# Side-chain swaps in a minibinder against DsrE

The target was the sulfur reduction protein DsrE from Micrococcaceae.

Target sequence: MNGPAERHVLLHATQGPEDIARAVAALATLGESLPDARISVIVNGKALAGVRKDAEPIDPASRTQVFACELGMSRNGITADDLQEGLGTVPSAVVALAAGQLDGAAYIRI

Starting binder: SANDANVRLSTSMEPDGDEVRLIIEIDGRSFSVPASDEFTDRFLTSFTALTAASGGEDRRASIVRATAAALRETGQDDAARRVLREFGQ

Computed backbone of the complex, before any changes:
């Protein structure tokens, strides 16, 4: 199975909250070029400030493809109620990113 | 090839602190390392490069080498040597 339809692309937003908007823009561009690919944005580190409700709104059309690190949220005092509506979470960003690559996902750090 | 090795990744939080650790289990043996944001960044960079270089065929080696590289780059040289000694076959 070699088609792009079975590809998973992991976009990693980690250095600051502005990386989320850059990742969402990349997600939109990749979606046009790889329409059958599954594309996810994984957010950890200092970028987690951008997942809060009081941060710049993440494009609502993309929110189901954006996943915040639960351990990072805990370390930063971000609760589920603090998250912008529609975002997903993963238990651990490093696990999701490394395990995803073990399963054949492409990894792009934003 | 290490394709049939069981590699599992998980995280845990230390009981008395807020320090997160990455736990790497290979064939039933495990080790843990601090999962600071700096370690995580260095680990993923190295792991991505090593996985690309091997075409994804040396998962165990890529994990072990990426872990050791990230430990060295975050100032944990003794831990890096231990990981390579214990798991670097």
């Amino acid at each position: 199975m070699n088609g792009p339809a079975e590809r998973h692309v992991l976009l990693h937003a980690t250095q600051g909250p502005e990386d989320i908007a850059r990742a969402v823009a990349a997600l939109a561009t990749l979606g046009e070029s790889l329409p059958d690919a599954r594309i996810s944005v994984i957010v950890n580190g200092k970028a987690l400030a951008g997942v809060r409700k009081d941060a710049e709104p993440i494009d609502p059309a993309s929110r189901t493809q954006v996943f915040a690190c639960e351990l990072g949220m805990s370390r930063n005092g971000i609760t589920a109620d603090d998250l912008q509506e529609g975002l997903g979470t993963v238990p651990s960003a490093v696990v999701a990113l490394a395990a995803g690559q073990l399963d054949g996902a492409a990894y792009i750090r934003i | 090839s290490a394709n049939d090795a069981n590699v599992r990744l998980s995280t845990s939080m230390e009981p008395d602190g807020d320090e997160v650790r990455l736990i790497i289990e290979i064939d039933g043996r495990s080790f843990s390392v601090p999962a600071s944001d700096e370690f995580t960044d260095r680990f993923l960079t190295s792991f991505t490069a090593l996985t690309a270089a091997s075409g994804g065929e040396d998962r165990r080696a890529s994990i072990v080498r990426a872990t050791a590289a990230a430990l060295r780059e975050t100032g944990q040289d003794d831990a890096a040597r231990r990981v390579l000694r214990e798991f670097g076959q």

All structures and binding outcomes here were predicted from modeled interfaces, not measured.

## Mutant 1

The first swap was T to I at position 51, in binder helix 1, where threonine had no steady target contact. The mutant was predicted to bind more avidly than the start and became the working design. I51 grazed target Q101 and L102, probably offering the leucine a more suitable, nonpolar neighbor.

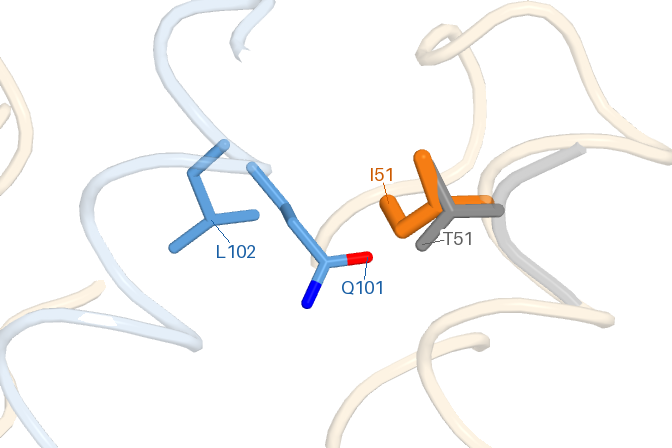
T to I at position 51, with the old side chain gray, the new one orange, and target Q101 and L102 blue. Here and below, any dashes link polar atoms that lie close in one sampled model; only those that persist from model to model count as bonds in the text.

## Mutant 2

S to F at position 10 (strand 1) accompanied L to I at position 22 (strand 2). Both old residues brushed target V95, and L22 also V94. With this pair included, the binder was expected to underperform the working design.

I22 settled against both valines, F10 stayed marginal, and binder A35 gained a backbone hydrogen bond to target R75. Binder L9, T11 and D41 lost contacts, which may have outweighed those gains, but neither swap could be blamed alone.

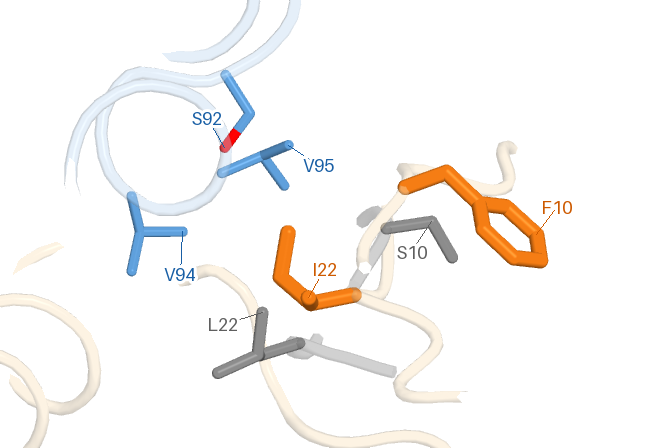
S to F at position 10 and L to I at position 22, with target S92, V94 and V95.

## Mutant 3

T to Q at position 40 changed a helix 1 residue resting on target V94. This binder was predicted to outbind the working design and replaced it. Q40 still met V94, while binder D41, L44 and T45 each lost an interaction, so the contacts did not explain the gain.

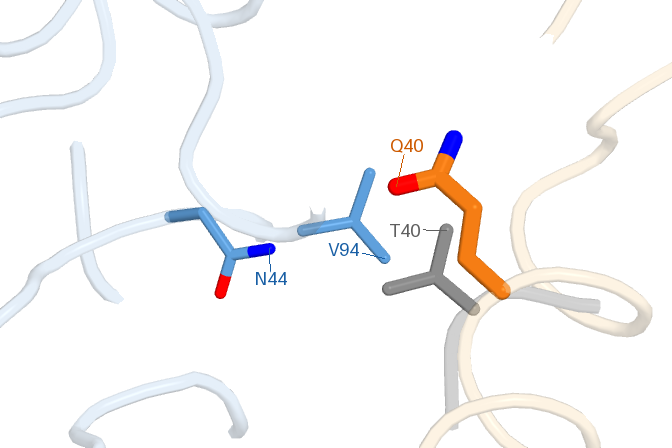
T to Q at position 40, with target N44 and V94.

## Mutant 4

V to M at position 20 lengthened a strand 2 side chain lying against target L71 and R75. The mutant was expected to bind less avidly than the working design. M20 kept only L71, suggesting that compact valine fitted this target helix better.

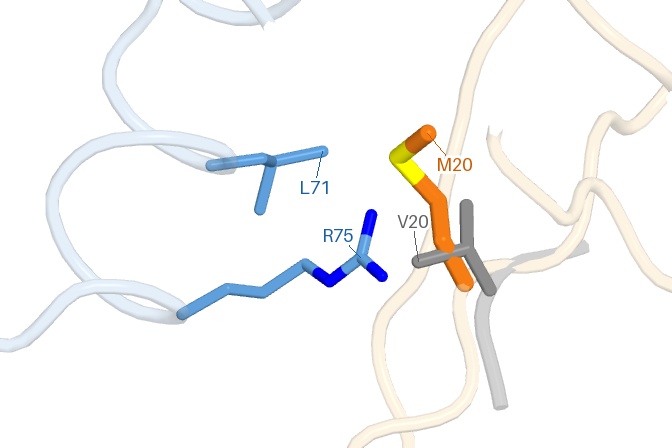
V to M at position 20, with target L71 and R75.

## Mutant 5

T to E at position 45 added a negative charge to helix 1, where threonine skimmed target R109. With this swap, the binder was predicted to track the working design closely, and it was not kept. E45 formed a salt bridge with R109, perhaps offset by the cost of desolvating and ordering a flexible side chain.

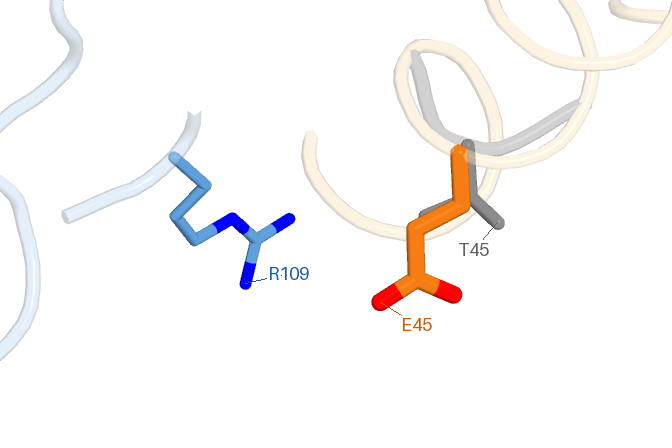
T to E at position 45, with target R109.

## Mutant 6

L to E at position 22 replaced a leucine in faint contact with target V95. This binder was computed to fall far below the working design. E22 met target L71 and hydrogen-bonded to S92, and the binder's A35 backbone bonded to target R75. Placing a charge among nonpolar side chains probably cost more than those bonds returned.

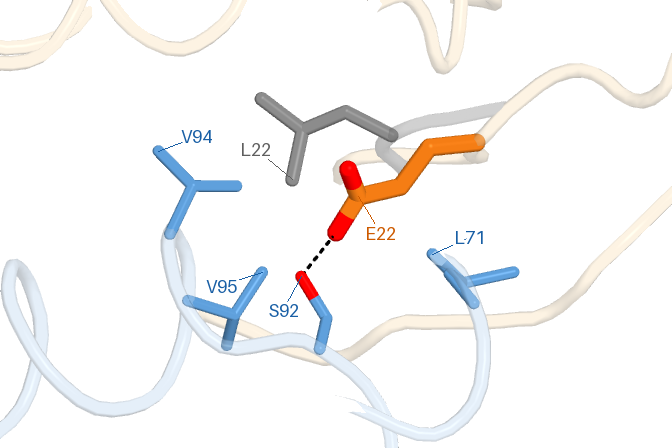
L to E at position 22, with the old binder overlaid on the new pose beside target L71, S92, V94 and V95.

## Mutant 7

F to V at position 43 removed a helix 1 ring that leaned on target V94. The mutant was predicted to bind far less avidly than the working design. It could not be placed reliably on the target, though valine was plausibly too small to fill the ring's space.

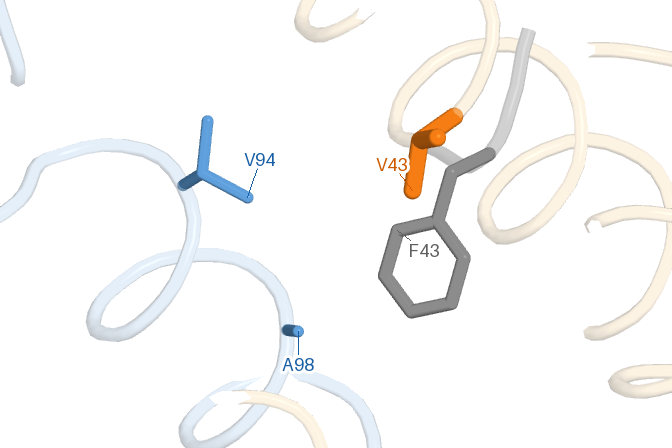
F to V at position 43, with target V94 and A98.

## Mutant 8

R to Y at position 59 altered helix 2, where arginine lay against target L102. With tyrosine included, the binder was expected to trail the working design. Y59 kept that contact and hydrogen-bonded to the L102 backbone, while binder L44 reached target A98. These added contacts left the decline unexplained.

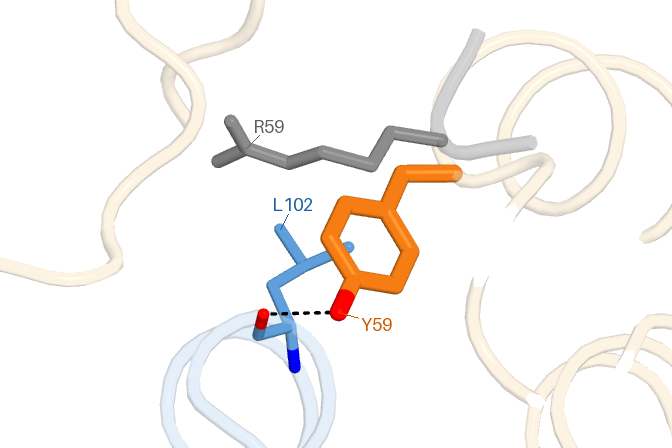
R to Y at position 59, with target L102.

## Mutant 9

T to L at position 11 replaced a strand 1 residue touching target S92. This binder matched the working design in predicted affinity and was set aside. L11 met target V95 and binder M13 reached V94, but binder L9 lost target V95 and A98, apparently an even trade.

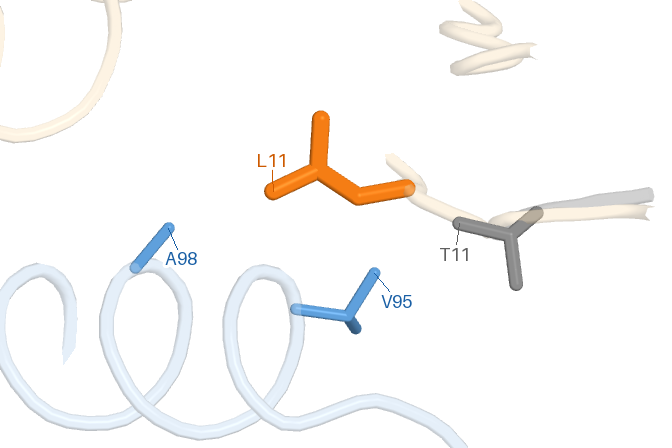
T to L at position 11, with the old binder overlaid on the new pose beside target V95 and A98.

## Mutant 10

D to E at position 41, in helix 1, accompanied R to Y at position 59. D41 had formed a salt bridge with target R109, and R59 had rested on target L102. The mutant was predicted to bind far less avidly than the working design.

No dependable bound arrangement emerged. Since tyrosine alone had cost less, lengthening the acidic side chain probably added harm, at least in this pairing.

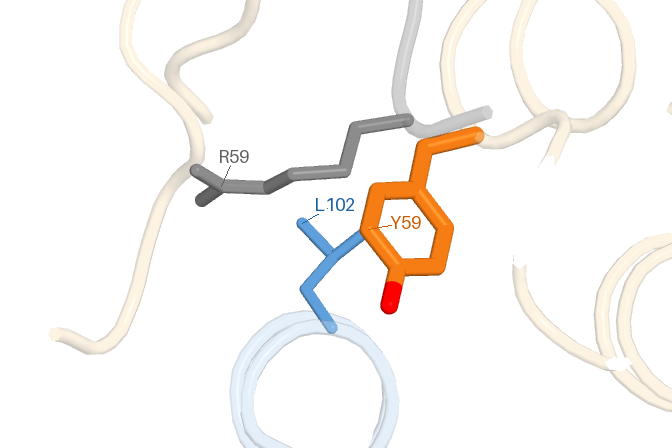
R to Y at position 59 in the double mutant, with target L102.

## Mutant 11

V to L at position 20 enlarged the residue touching target L71 and R75. With leucine there, the binder was expected to underperform the working design. Like methionine, L20 held only L71, and binder M13 also lost its contact with L71. The site seemed to prefer a short, branched side chain.

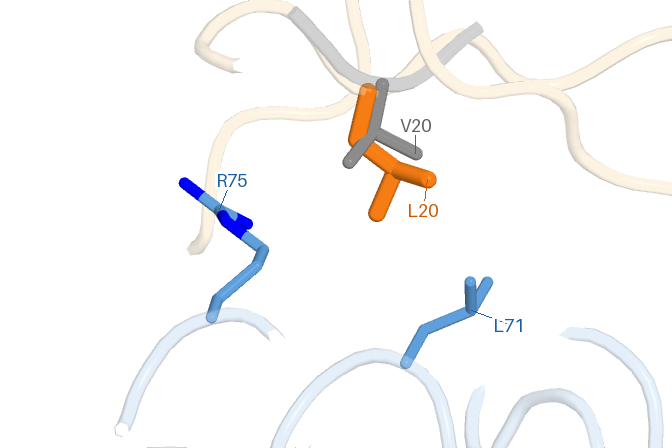
V to L at position 20, with target L71 and R75.

## Mutant 12

T to I at position 11 again removed the threonine beside target S92. This binder was computed to be about level with the working design and was not adopted. I11 met target V95, and binder M13 and P15 gained nonpolar contacts while L9 and L44 lost some. Packing seemed to shift without improving.

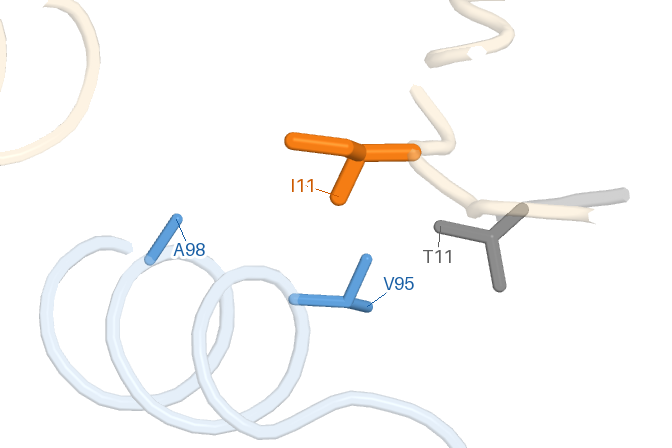
T to I at position 11, with the old binder overlaid on the new pose beside target V95 and A98.

## Mutant 13

R to F at position 59 put a nonpolar ring where arginine met target L102. The mutant was predicted to bind much less avidly than the working design. F59 still touched L102, so the contacts gave no clear cause. Together with tyrosine, it suggested that rigid aromatic rings fitted poorly here.

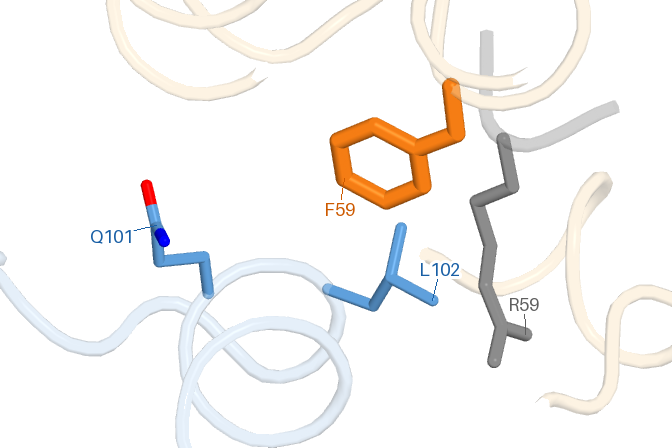
R to F at position 59, with target Q101 and L102.

## Mutant 14

F to L at position 47 (helix 1) came with I to V at position 63 (helix 2). F47 had covered target A98, Q101 and L102, whereas I63 had no lasting target contact. With both swaps, the binder was predicted to outbind the working design, and both were carried forward.

L47 retained A98 and Q101, and V63 took up L102. Binder T11 gained a hydrogen bond to target S92, and binder L44 and I51 settled onto A98 and Q101 respectively, although T48 left target Y107. The smaller side chains may jointly have let the helices sit closer.

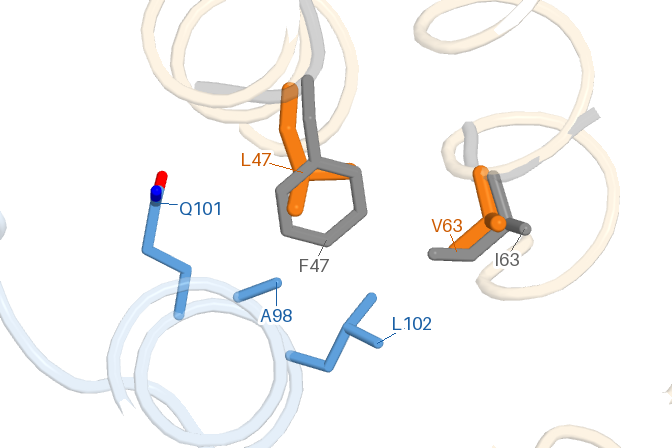
F to L at position 47 and I to V at position 63, with target A98, Q101 and L102.

## Mutant 15

T to D at position 45 replaced the threonine grazing target R109. This binder was computed to outbind the working design and succeeded it.

D45 took over the R109 salt bridge from binder D41, which now made a backbone hydrogen bond to R109. Binder R42 also brought a positive charge close to it. Aspartate, being shorter than glutamate, may have been cheaper to hold in place, though the two were tried in different working designs.

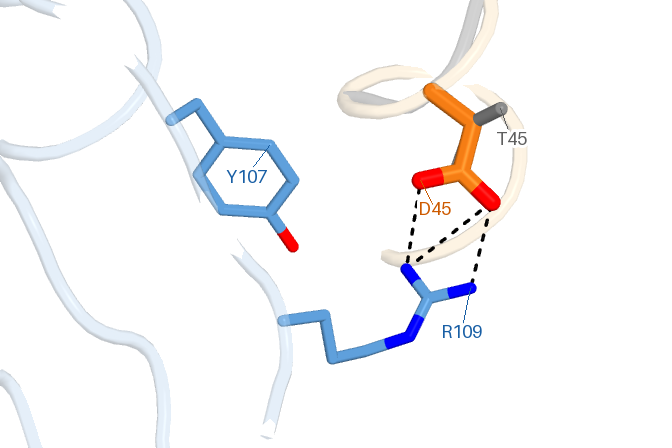
T to D at position 45, with target Y107 and R109.

## Mutant 16

L to V at position 44 and I to V at position 51 shortened two helix 1 side chains. L44 had contacted target V94, L97, A98 and Y107, with a backbone hydrogen bond to Q101, while I51 lay on Q101 and L102. The mutant was expected to bind less avidly than the working design.

V44 kept only L97 and Y107, V51 scarcely reached its partners, and binder L47 and T48 lost interactions with Q101. Looser packing was the likely cause, with each swap's share unknown.

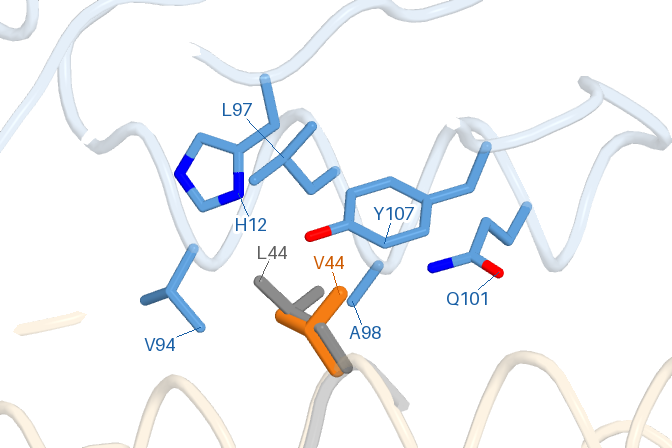
L to V at position 44, with target H12, V94, L97, A98, Q101 and Y107.

## Mutant 17

Q to E at position 40 charged the residue resting on target V94. With glutamate included, the binder was predicted to fall far behind the working design. E40 still met V94, but binder L44 lost its bond to target Q101, and binder R59 lost a salt bridge to target D103. Since the shape hardly changed, charge beside a nonpolar surface was the probable problem.

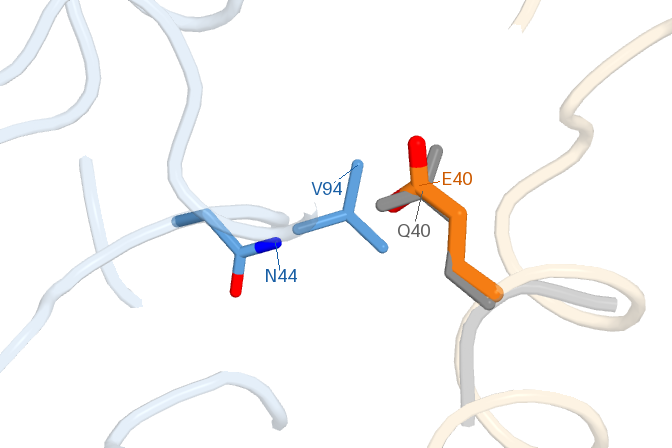
Q to E at position 40, with target N44 and V94.

## Mutant 18

R to L at position 59 removed an arginine that by now touched target L102, hydrogen-bonded to its backbone and paired with D103. This binder roughly matched the working design in predicted affinity, so arginine stayed. L59 kept only the nonpolar L102 contact, suggesting that the polar interactions added little overall.

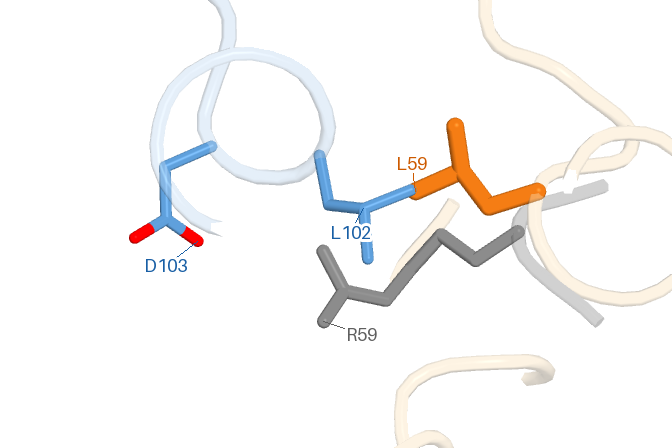
R to L at position 59, with target L102 and D103.

## Mutant 19

L to I at position 22, this time alone, changed a residue lightly touching target V94 and V95. The mutant was predicted to bind far less avidly than the working design. I22 pressed against V94, but binder T11 lost its bond to target S92, and binder M13 left target L71 and R75. Branching nearer the backbone may have disturbed strand 1, which had also lost contacts in mutant 2.

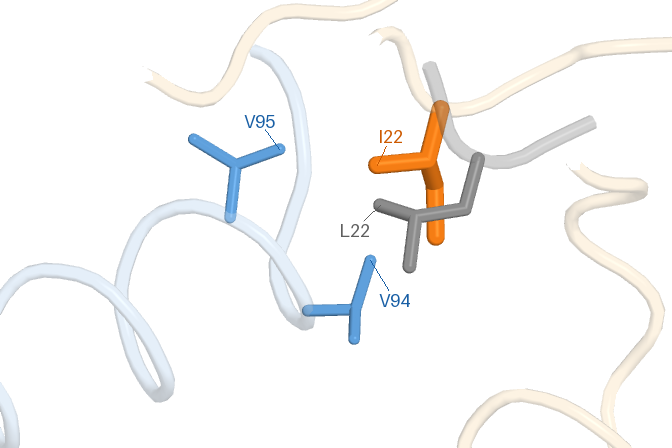
L to I at position 22, with target V94 and V95.

## The final design and what DsrE favored

Mutant 15 was the best overall, with far better predicted binding than the start and a confidently modeled interface. It carried T to Q at position 40, T to D at position 45, F to L at position 47, T to I at position 51 and I to V at position 63.

Final binder: SANDANVRLSTSMEPDGDEVRLIIEIDGRSFSVPASDEFQDRFLDSLTALIAASGGEDRRASVVRATAAALRETGQDDAARRVLREFGQ

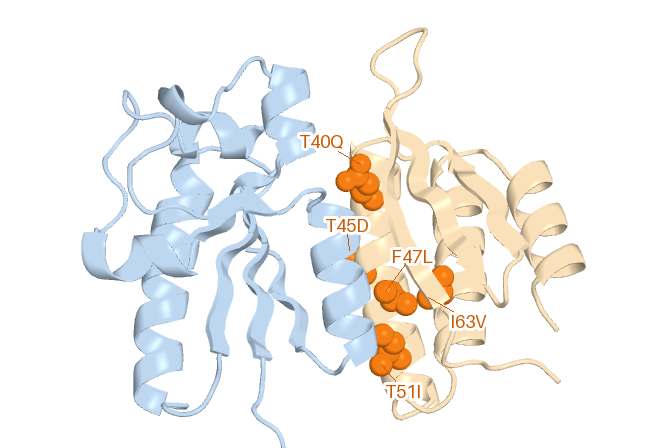
The final complex, with the target pale blue, the binder pale orange, and side chains that differ from the start as orange spheres.

The predictions favored a largely nonpolar binder face along the target helix from V94 to L102. Binder F43, L44, L47 and I51 formed its center, flanked by L9 and V63, with L47 and V63 supported only as a pair. Neutral glutamine suited position 40, and compact V20 joined M13 against target L71 and R75. Around this patch, binder D37 and D45 paired with target R75 and R109, and binder T48 hydrogen-bonded to target Q101. Position 11 tolerated threonine, leucine or isoleucine, and position 59 arginine or leucine.

The predictions disfavored glutamate at positions 22 and 40, longer side chains at 20, aromatic rings at 59, and shrinking to valine at 43 or at 44 and 51 together. They also favored keeping leucine at position 22, however lightly it touched the target.